The binder covers a largely hydrophobic surface of the ribosomal silencing factor RsfS from a Caldisericota bacterium, where strands, a helical segment and nearby loops meet, with charged residues around the rim. It is a 66-residue minibinder that lays two helices across this surface. All structures and binding outcomes here come from computation, not measurement.

Target sequence: MEKDYKKLVRIAARNLYNKQAENVFIYDVRNVSPFFDWVLVATGKNETHLRALLESLVEEMEKNFLSPHHIEGEEGKRWVVIDYKGFVVHIFLPEVRRYYEFDRIFEGMKKLRFVYRK

Starting binder: MSEQEELLERYAEKAEEAYEILQQLEKQPGGGQKDKEYREAESEFYKLMTIVFILEAAIERREKSQ

This is the structural model for those sequences.
């Protein structure tokens, strides 16, 4: 069956947002990336929170029948990448996200909304 | 040099630094804590290279659309 990665990445983003992740954005990279359609980025307040975010995200996506293809950085708890094939999730500590200037990579790219407040 | 090209250069430099750490650790016998340090450096290198690939693709598409 073909997966709806747009729907799934929005579910992932809402999960992270509801678990108090900071600066949660979905970047639309369909026009530039040959690998995936969406980049979801979030910030955990500290290492303990980042671990909780990762565990919560994996649990939620399993309920939607989506398991990680690959996880990087799980031991370090500073910058974790979760590859779901159609989208990728990056969870950073605040200082790490700032150090890499991660959001600047996607300058000029559109964001996908995932909350119903606008 | 565009901002994406500047970012690519910075990420590539960081990736090279991470790779040098891996080379230093490979000169030492593996085991215990060093296995952990090696895996952490390897993970860092992988993550940085993923960003390098995104930036390279973005720059290539921009250039082709001109």
């Amino acid at each position: 069956m073909e997966k709806d990665y747009k729907k799934l990445v929005r579910i992932a983003a809402r999960n992270l947002y509801n678990k108090q992740a900071e600066n949660v954005f979905i970047y639309d990279v369909r026009n530039v990336s040959p690998f995936f359609d969406w980049v979801l980025v979030a910030t955990g307040k500290n290492e303990t929170h980042l671990r909780a975010l990762l565990e919560s995200l994996v649990e939620e996506m399993e309920k939607n029948f989506l398991s990680p293809h690959h996880i990087e950085g799980e031991e370090g708890k500073r910058w974790v990448v979760i590859d779901y094939k159609g989208f990728v999730v990056h969870i950073f500590l605040p200082e790490v996200r700032r150090y890499y200037e991660f959001d600047r990579i996607f300058e000029g790219m559109k964001k996908l909304r995932f909350v119903y407040r606008k | 040099m565009s901002e994406q090209e500047e970012l690519l250069e910075r990420y590539a430099e960081k990736a090279e630094e991470a790779y040098e750490i891996l080379q230093q650790l490979e000169k030492q016998p593996g085991g215990g804590q060093k296995d952990k340090e090696y895996r952490e450096a390897e993970s860092e290198f992988y993550k940085l290279m993923t960003i390098v690939f995104i930036l390279e693709a973005a720059i290539e598409r921009r250039e082709k659309s001109q």

## Design 1: K47F

K47F, in the binder's second helix, lowers predicted affinity. Lys47 lies against the target's Glu72, Trp79 and Val81 and hydrogen bonds to the Trp79 backbone. With phenylalanine the complex cannot be modelled reliably, perhaps because a rigid ring is too bulky here. The starting binder remains the current lead.

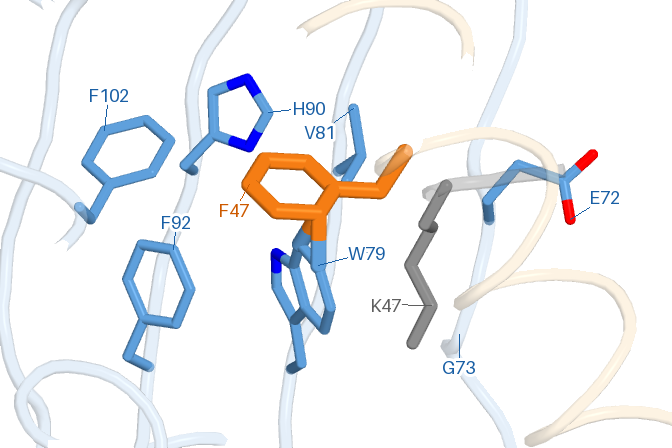
K47F near the target's Glu72, Trp79 and Val81, with the old side chain gray, the new one orange and target residues blue. Only one of the repeated predictions is pictured each time, with dashes for its possible hydrogen bonds; the description keeps to bonds found in a majority of the models.

## Design 2: E44P

E44P is predicted to be deleterious. Glu44 hydrogen bonds to the target's Tyr100, and the mutant has no dependable docked structure. Proline cannot supply that side-chain bond and probably distorts the second helix too.

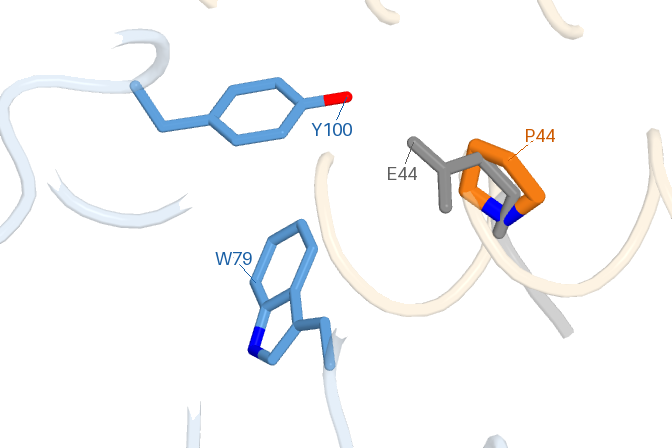
E44P with the target's Trp79 and Tyr100.

## Design 3: K14F

With K14F, in the first helix, predicted affinity rises. Both side chains rest against the target's Tyr99 and Tyr100, but an aromatic ring likely makes a better partner for two tyrosines than a flexible, charged chain. The binder's Glu6 also gains a salt bridge to the target's Arg104. This becomes the current lead.

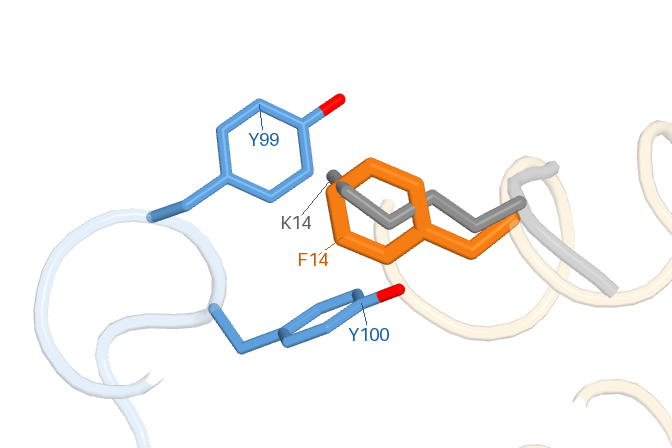
K14F beside the target's Tyr99 and Tyr100.

## Design 4: I51Y

I51Y brings a predicted gain. Ile51, in the second helix, contacts the target's Trp79, Phe102 and Ile105. Tyrosine gives up Trp79, keeps the others, reaches Phe36, His90 and Phe106, and hydrogen bonds to His90. It seems to fill an aromatic pocket while finding a polar partner for its hydroxyl.

The binder's Thr50 also settles onto the target's Phe35 and Phe36, although the helix loses some contact around target Glu72. Tyr51 joins Phe14 in the current lead.

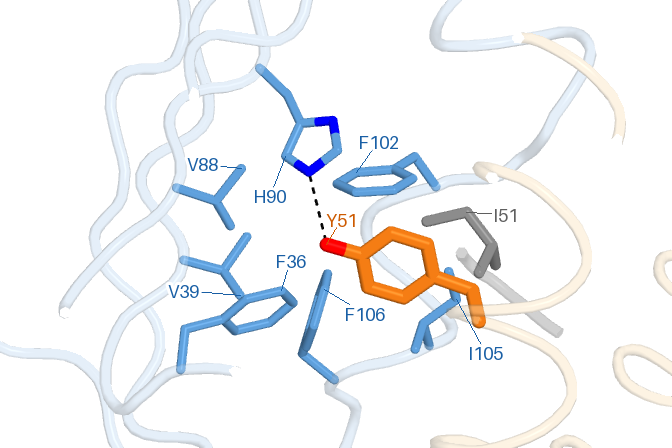
I51Y among the target's Phe36, His90, Phe102, Ile105 and Phe106.

## Design 5: Y51L

Y51L makes a poorer predicted binder. Leucine returns to the target residues that isoleucine touched, giving up Phe36, Phe106 and the bond to His90, and the binder's Thr50 loses its packing. Hydrophobicity alone appears insufficient here, and Tyr51 stays.

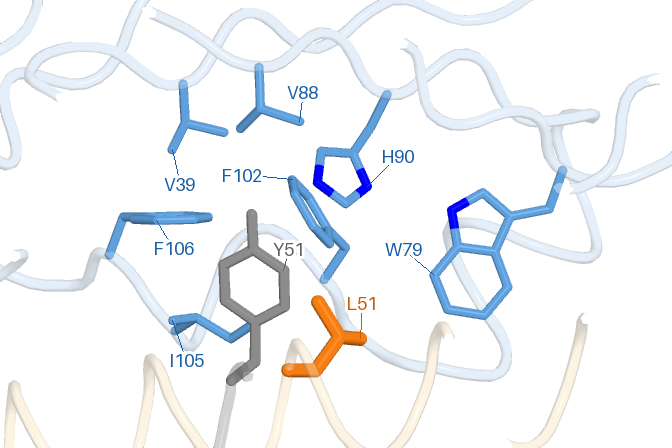
Y51L with the target's Trp79, His90, Phe102, Ile105 and Phe106.

## Design 6: L7H, T50V and Y51A

Together, L7H, T50V and Y51A cause a large predicted loss. In the current lead, Leu7 lies on the target's Arg104 and Ile105, Thr50 on its Phe35 and Phe36, and Tyr51 in the pocket. The mutant cannot be placed with confidence. Emptying the pocket is a plausible cause, but the three effects cannot be separated.

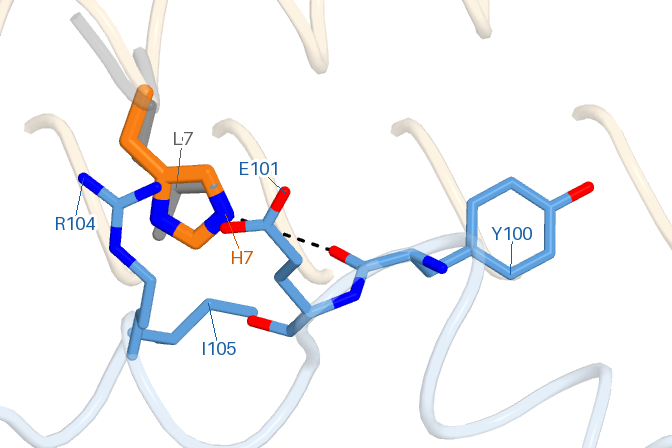
L7H near the target's Tyr100, Glu101, Arg104 and Ile105.

## Design 7: R10Q

Predicted binding is reduced by R10Q. Arg10, in the first helix, forms a salt bridge with the target's Glu101 and a hydrogen bond to its Tyr99 backbone. Glutamine, shorter and uncharged, holds no lasting contact, which suggests that arginine's reach and charge are useful at this edge.

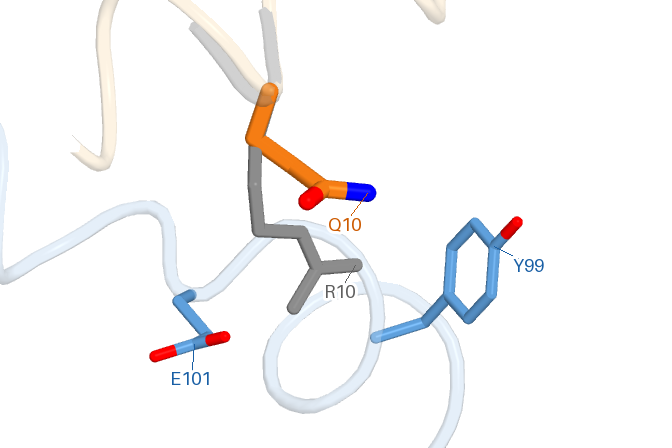
R10Q with the target's Tyr99 and Glu101.

## Design 8: K36Y

K36Y is predicted to be neutral. Lys36, in the second helix, only grazes the target's Glu75, whereas tyrosine lies against it. A ring on an acidic loop residue apparently adds little, and the current lead keeps lysine.

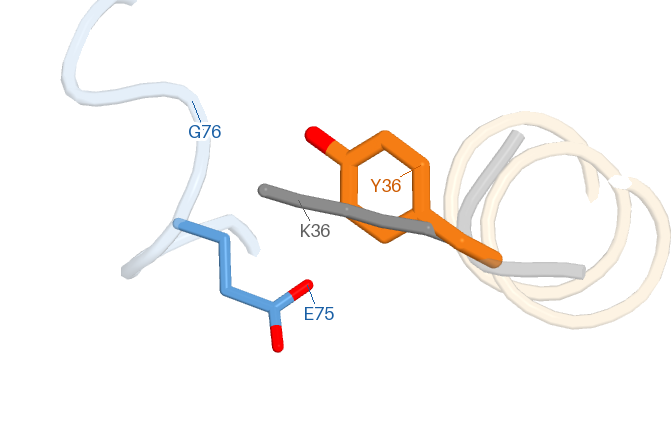
K36Y beside the target's Glu75 and Gly76.

## Design 9: I54M

Predicted affinity falls with I54M. Ile54, in the second helix, sits on the target's Ser33, Phe35 and Phe36. Methionine extends to Val29 and Val32 but leaves Phe35, and the binder's Ala57 loses touch with target Val32. Compact, branched isoleucine may fit this loop more snugly, and it is retained.

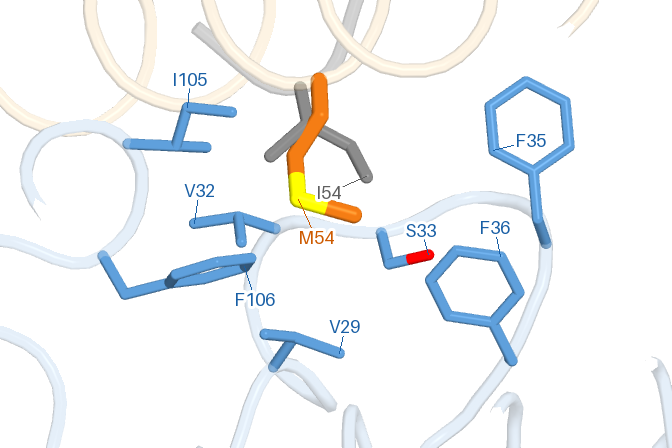
I54M with the target's Val29, Val32, Ser33, Phe35 and Phe36.

## Design 10: K47I

K47I is predicted to be beneficial. Isoleucine gives up lysine's hydrogen bond to the target's Trp79 backbone, but keeps the packing on Trp79 and Val81 and adds Glu72, which the binder's Ser43 now also rests against. Taken with K47F, this suggests a site suited to a moderately sized aliphatic group. Ile47 enters the current lead.

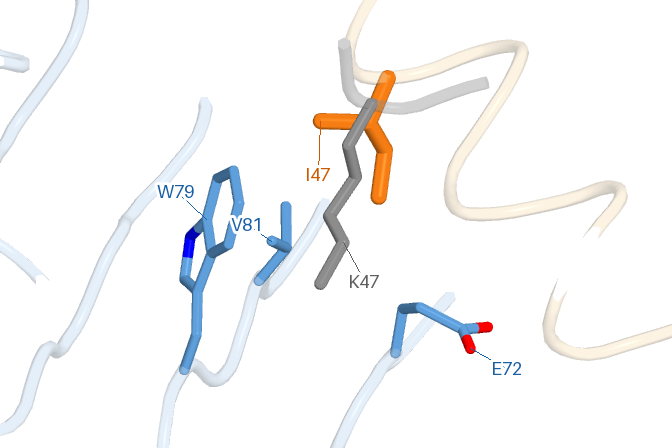
K47I against the target's Glu72, Trp79 and Val81.

## Design 11: E40I, E44L and L48I

Predicted binding is sharply reduced when E40I, E44L and L48I are combined in the second helix. Beforehand, Glu40 sits near the like charge of the target's Glu75, Glu44 brushes its Tyr100, and Leu48 contacts its Trp79 and Tyr100. No reliable complex emerges afterwards. Any relief of charge repulsion seems outweighed, but no single mutation can be blamed.

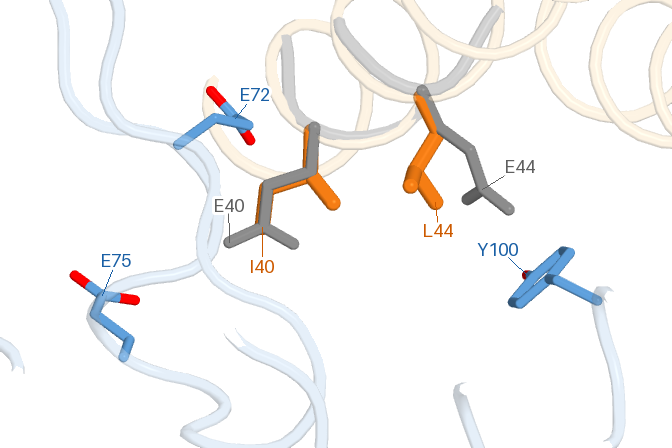
E40I and E44L, laid onto the earlier design's pose, with the target's Glu72, Glu75 and Tyr100.

## Design 12: E16A, I21E and A57S

The combination of E16A, I21E and A57S improves predicted binding. Positions 16 and 21, in the first helix, have no stable contact with the target before or after. In the second helix, Ser57 keeps alanine's packing on the target's Val32 and adds a hydrogen bond to its backbone. That bond is an appealing explanation, but the other mutations could contribute through the binder's own fold. All three pass into the current lead.

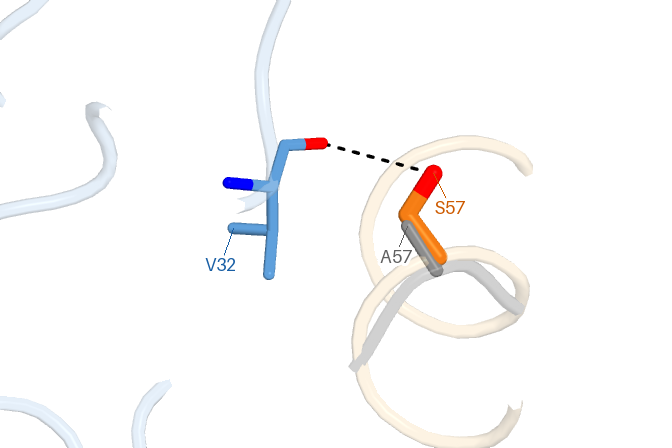
A57S beside the target's Val32.

## Design 13: E3L

E3L gives a much poorer predicted binder. Glu3, at the start of the first helix, makes a backbone hydrogen bond with the target's Arg104, though it lies near the like-charged Glu107. Leucine packs against target Glu101 and Arg104, and the whole binder shifts. Its Leu7 leaves target Arg104 and Ile105, and its Arg10 loses the Tyr99 backbone, while the second helix picks up target His69 and His70. A hydrophobic residue on this charged rim may encourage a less favorable placement.

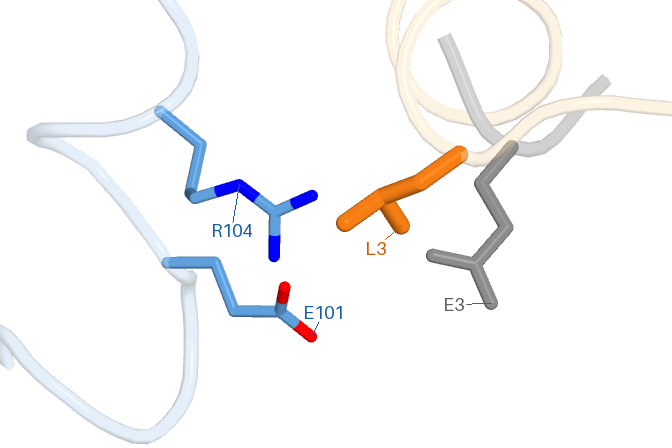
E3L with the target's Glu101 and Arg104, the old binder laid onto the new pose.

## Design 14: E42K

E42K leaves predicted binding essentially unchanged. Neither side chain at this second-helix position engages the target consistently, which probably explains why reversing the charge matters so little. Glu42 stays.

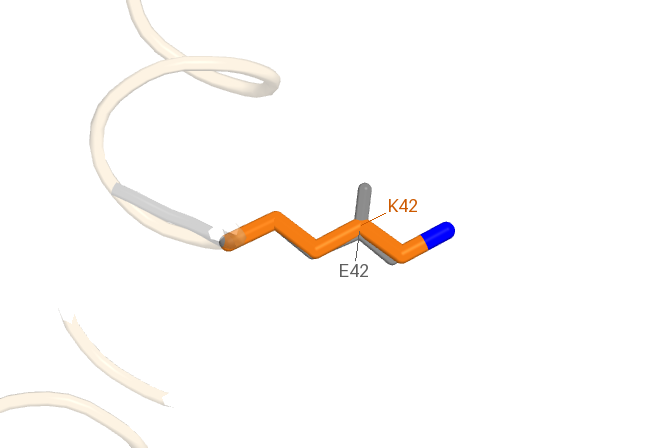
E42K, with no target residue close enough to be drawn.

## Design 15: Y51M

With Y51M, predicted affinity falls steeply. Methionine touches only the target's Trp79 and Phe102, abandoning Phe36, His90, Ile105 and Phe106. The binder's Thr50 loses target Phe35, and its Glu3 and Arg10 lose hydrogen bonds. Like isoleucine and leucine, methionine lacks the ring and hydroxyl that appear to seat the binder in this pocket.

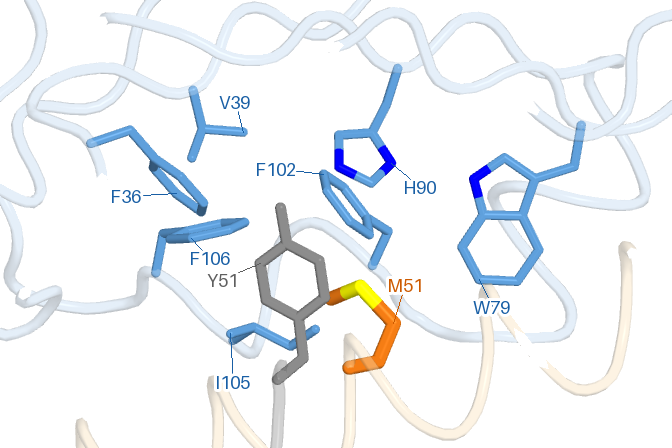
Y51M among the target's Phe36, Trp79, His90, Phe102, Ile105 and Phe106.

## Design 16: L48K

L48K is predicted to be strongly deleterious. Leu48 spans the target's Trp79 and Tyr100, whereas lysine keeps only Trp79. The binder moves, and although new contacts form, its Tyr11 no longer packs against target Tyr100. The likely problem is a charge placed within the hydrophobic center of the interface.

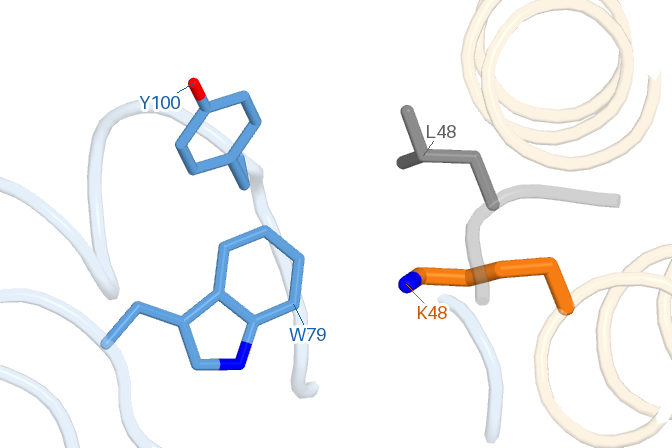
L48K with the target's Trp79 and Tyr100.

## Design 17: E17H

E17H makes no appreciable difference to predicted affinity. Glu17, in the first helix, is only in marginal contact with the target's Tyr99, and histidine makes no persistent contact, so little seems to be at stake. The current lead keeps glutamate.

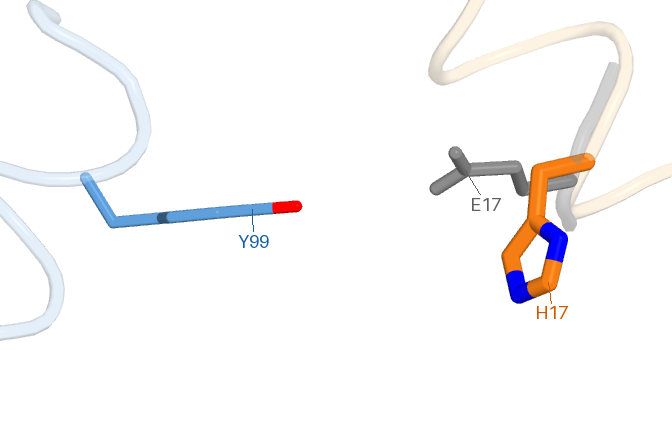
E17H near the target's Tyr99.

## What the target wants

The best design overall is design 12, carrying K14F, E16A, I21E, K47I, I51Y and A57S. It is a far better predicted binder than the starting sequence, and its interface is modelled with confidence.

Final binder: MSEQEELLERYAEFAAEAYEELQQLEKQPGGGQKDKEYREAESEFYILMTYVFILESAIERREKSQ

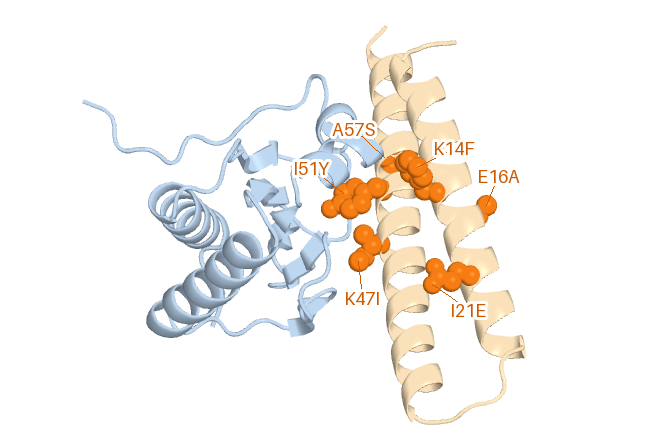
The final complex, with the target pale blue, the binder pale orange and side chains that differ from the start as orange spheres.

The predictions favor a hydrophobic center built around tyrosine at binder position 51, which fills the target's pocket of Phe36, Phe102, Ile105 and Phe106 and hydrogen bonds to His90. Around it, they favor isoleucine at 47 over the target's Trp79 and Val81, leucine at 48 between its Trp79 and Tyr100, and isoleucine at 54 on its Phe36 loop. The first helix does best with an aromatic ring at 14 against the target's Tyr99 and Tyr100, alongside the packing supplied by the binder's Leu7 and Tyr11.

At the rim, the predictions favor keeping the binder's Glu3 by target Arg104 and its Arg10 paired with target Glu101. Serine at 57 may help by bonding to the target's Val32 backbone, though it was never tested alone. Binder positions 17, 36 and 42 tolerate the substitutions tried. The changes that the predictions argue against are an aliphatic residue at 51, a bulky ring at 47, a positive charge at 48, methionine at 54, proline at 44, glutamine at 10 and leucine at 3.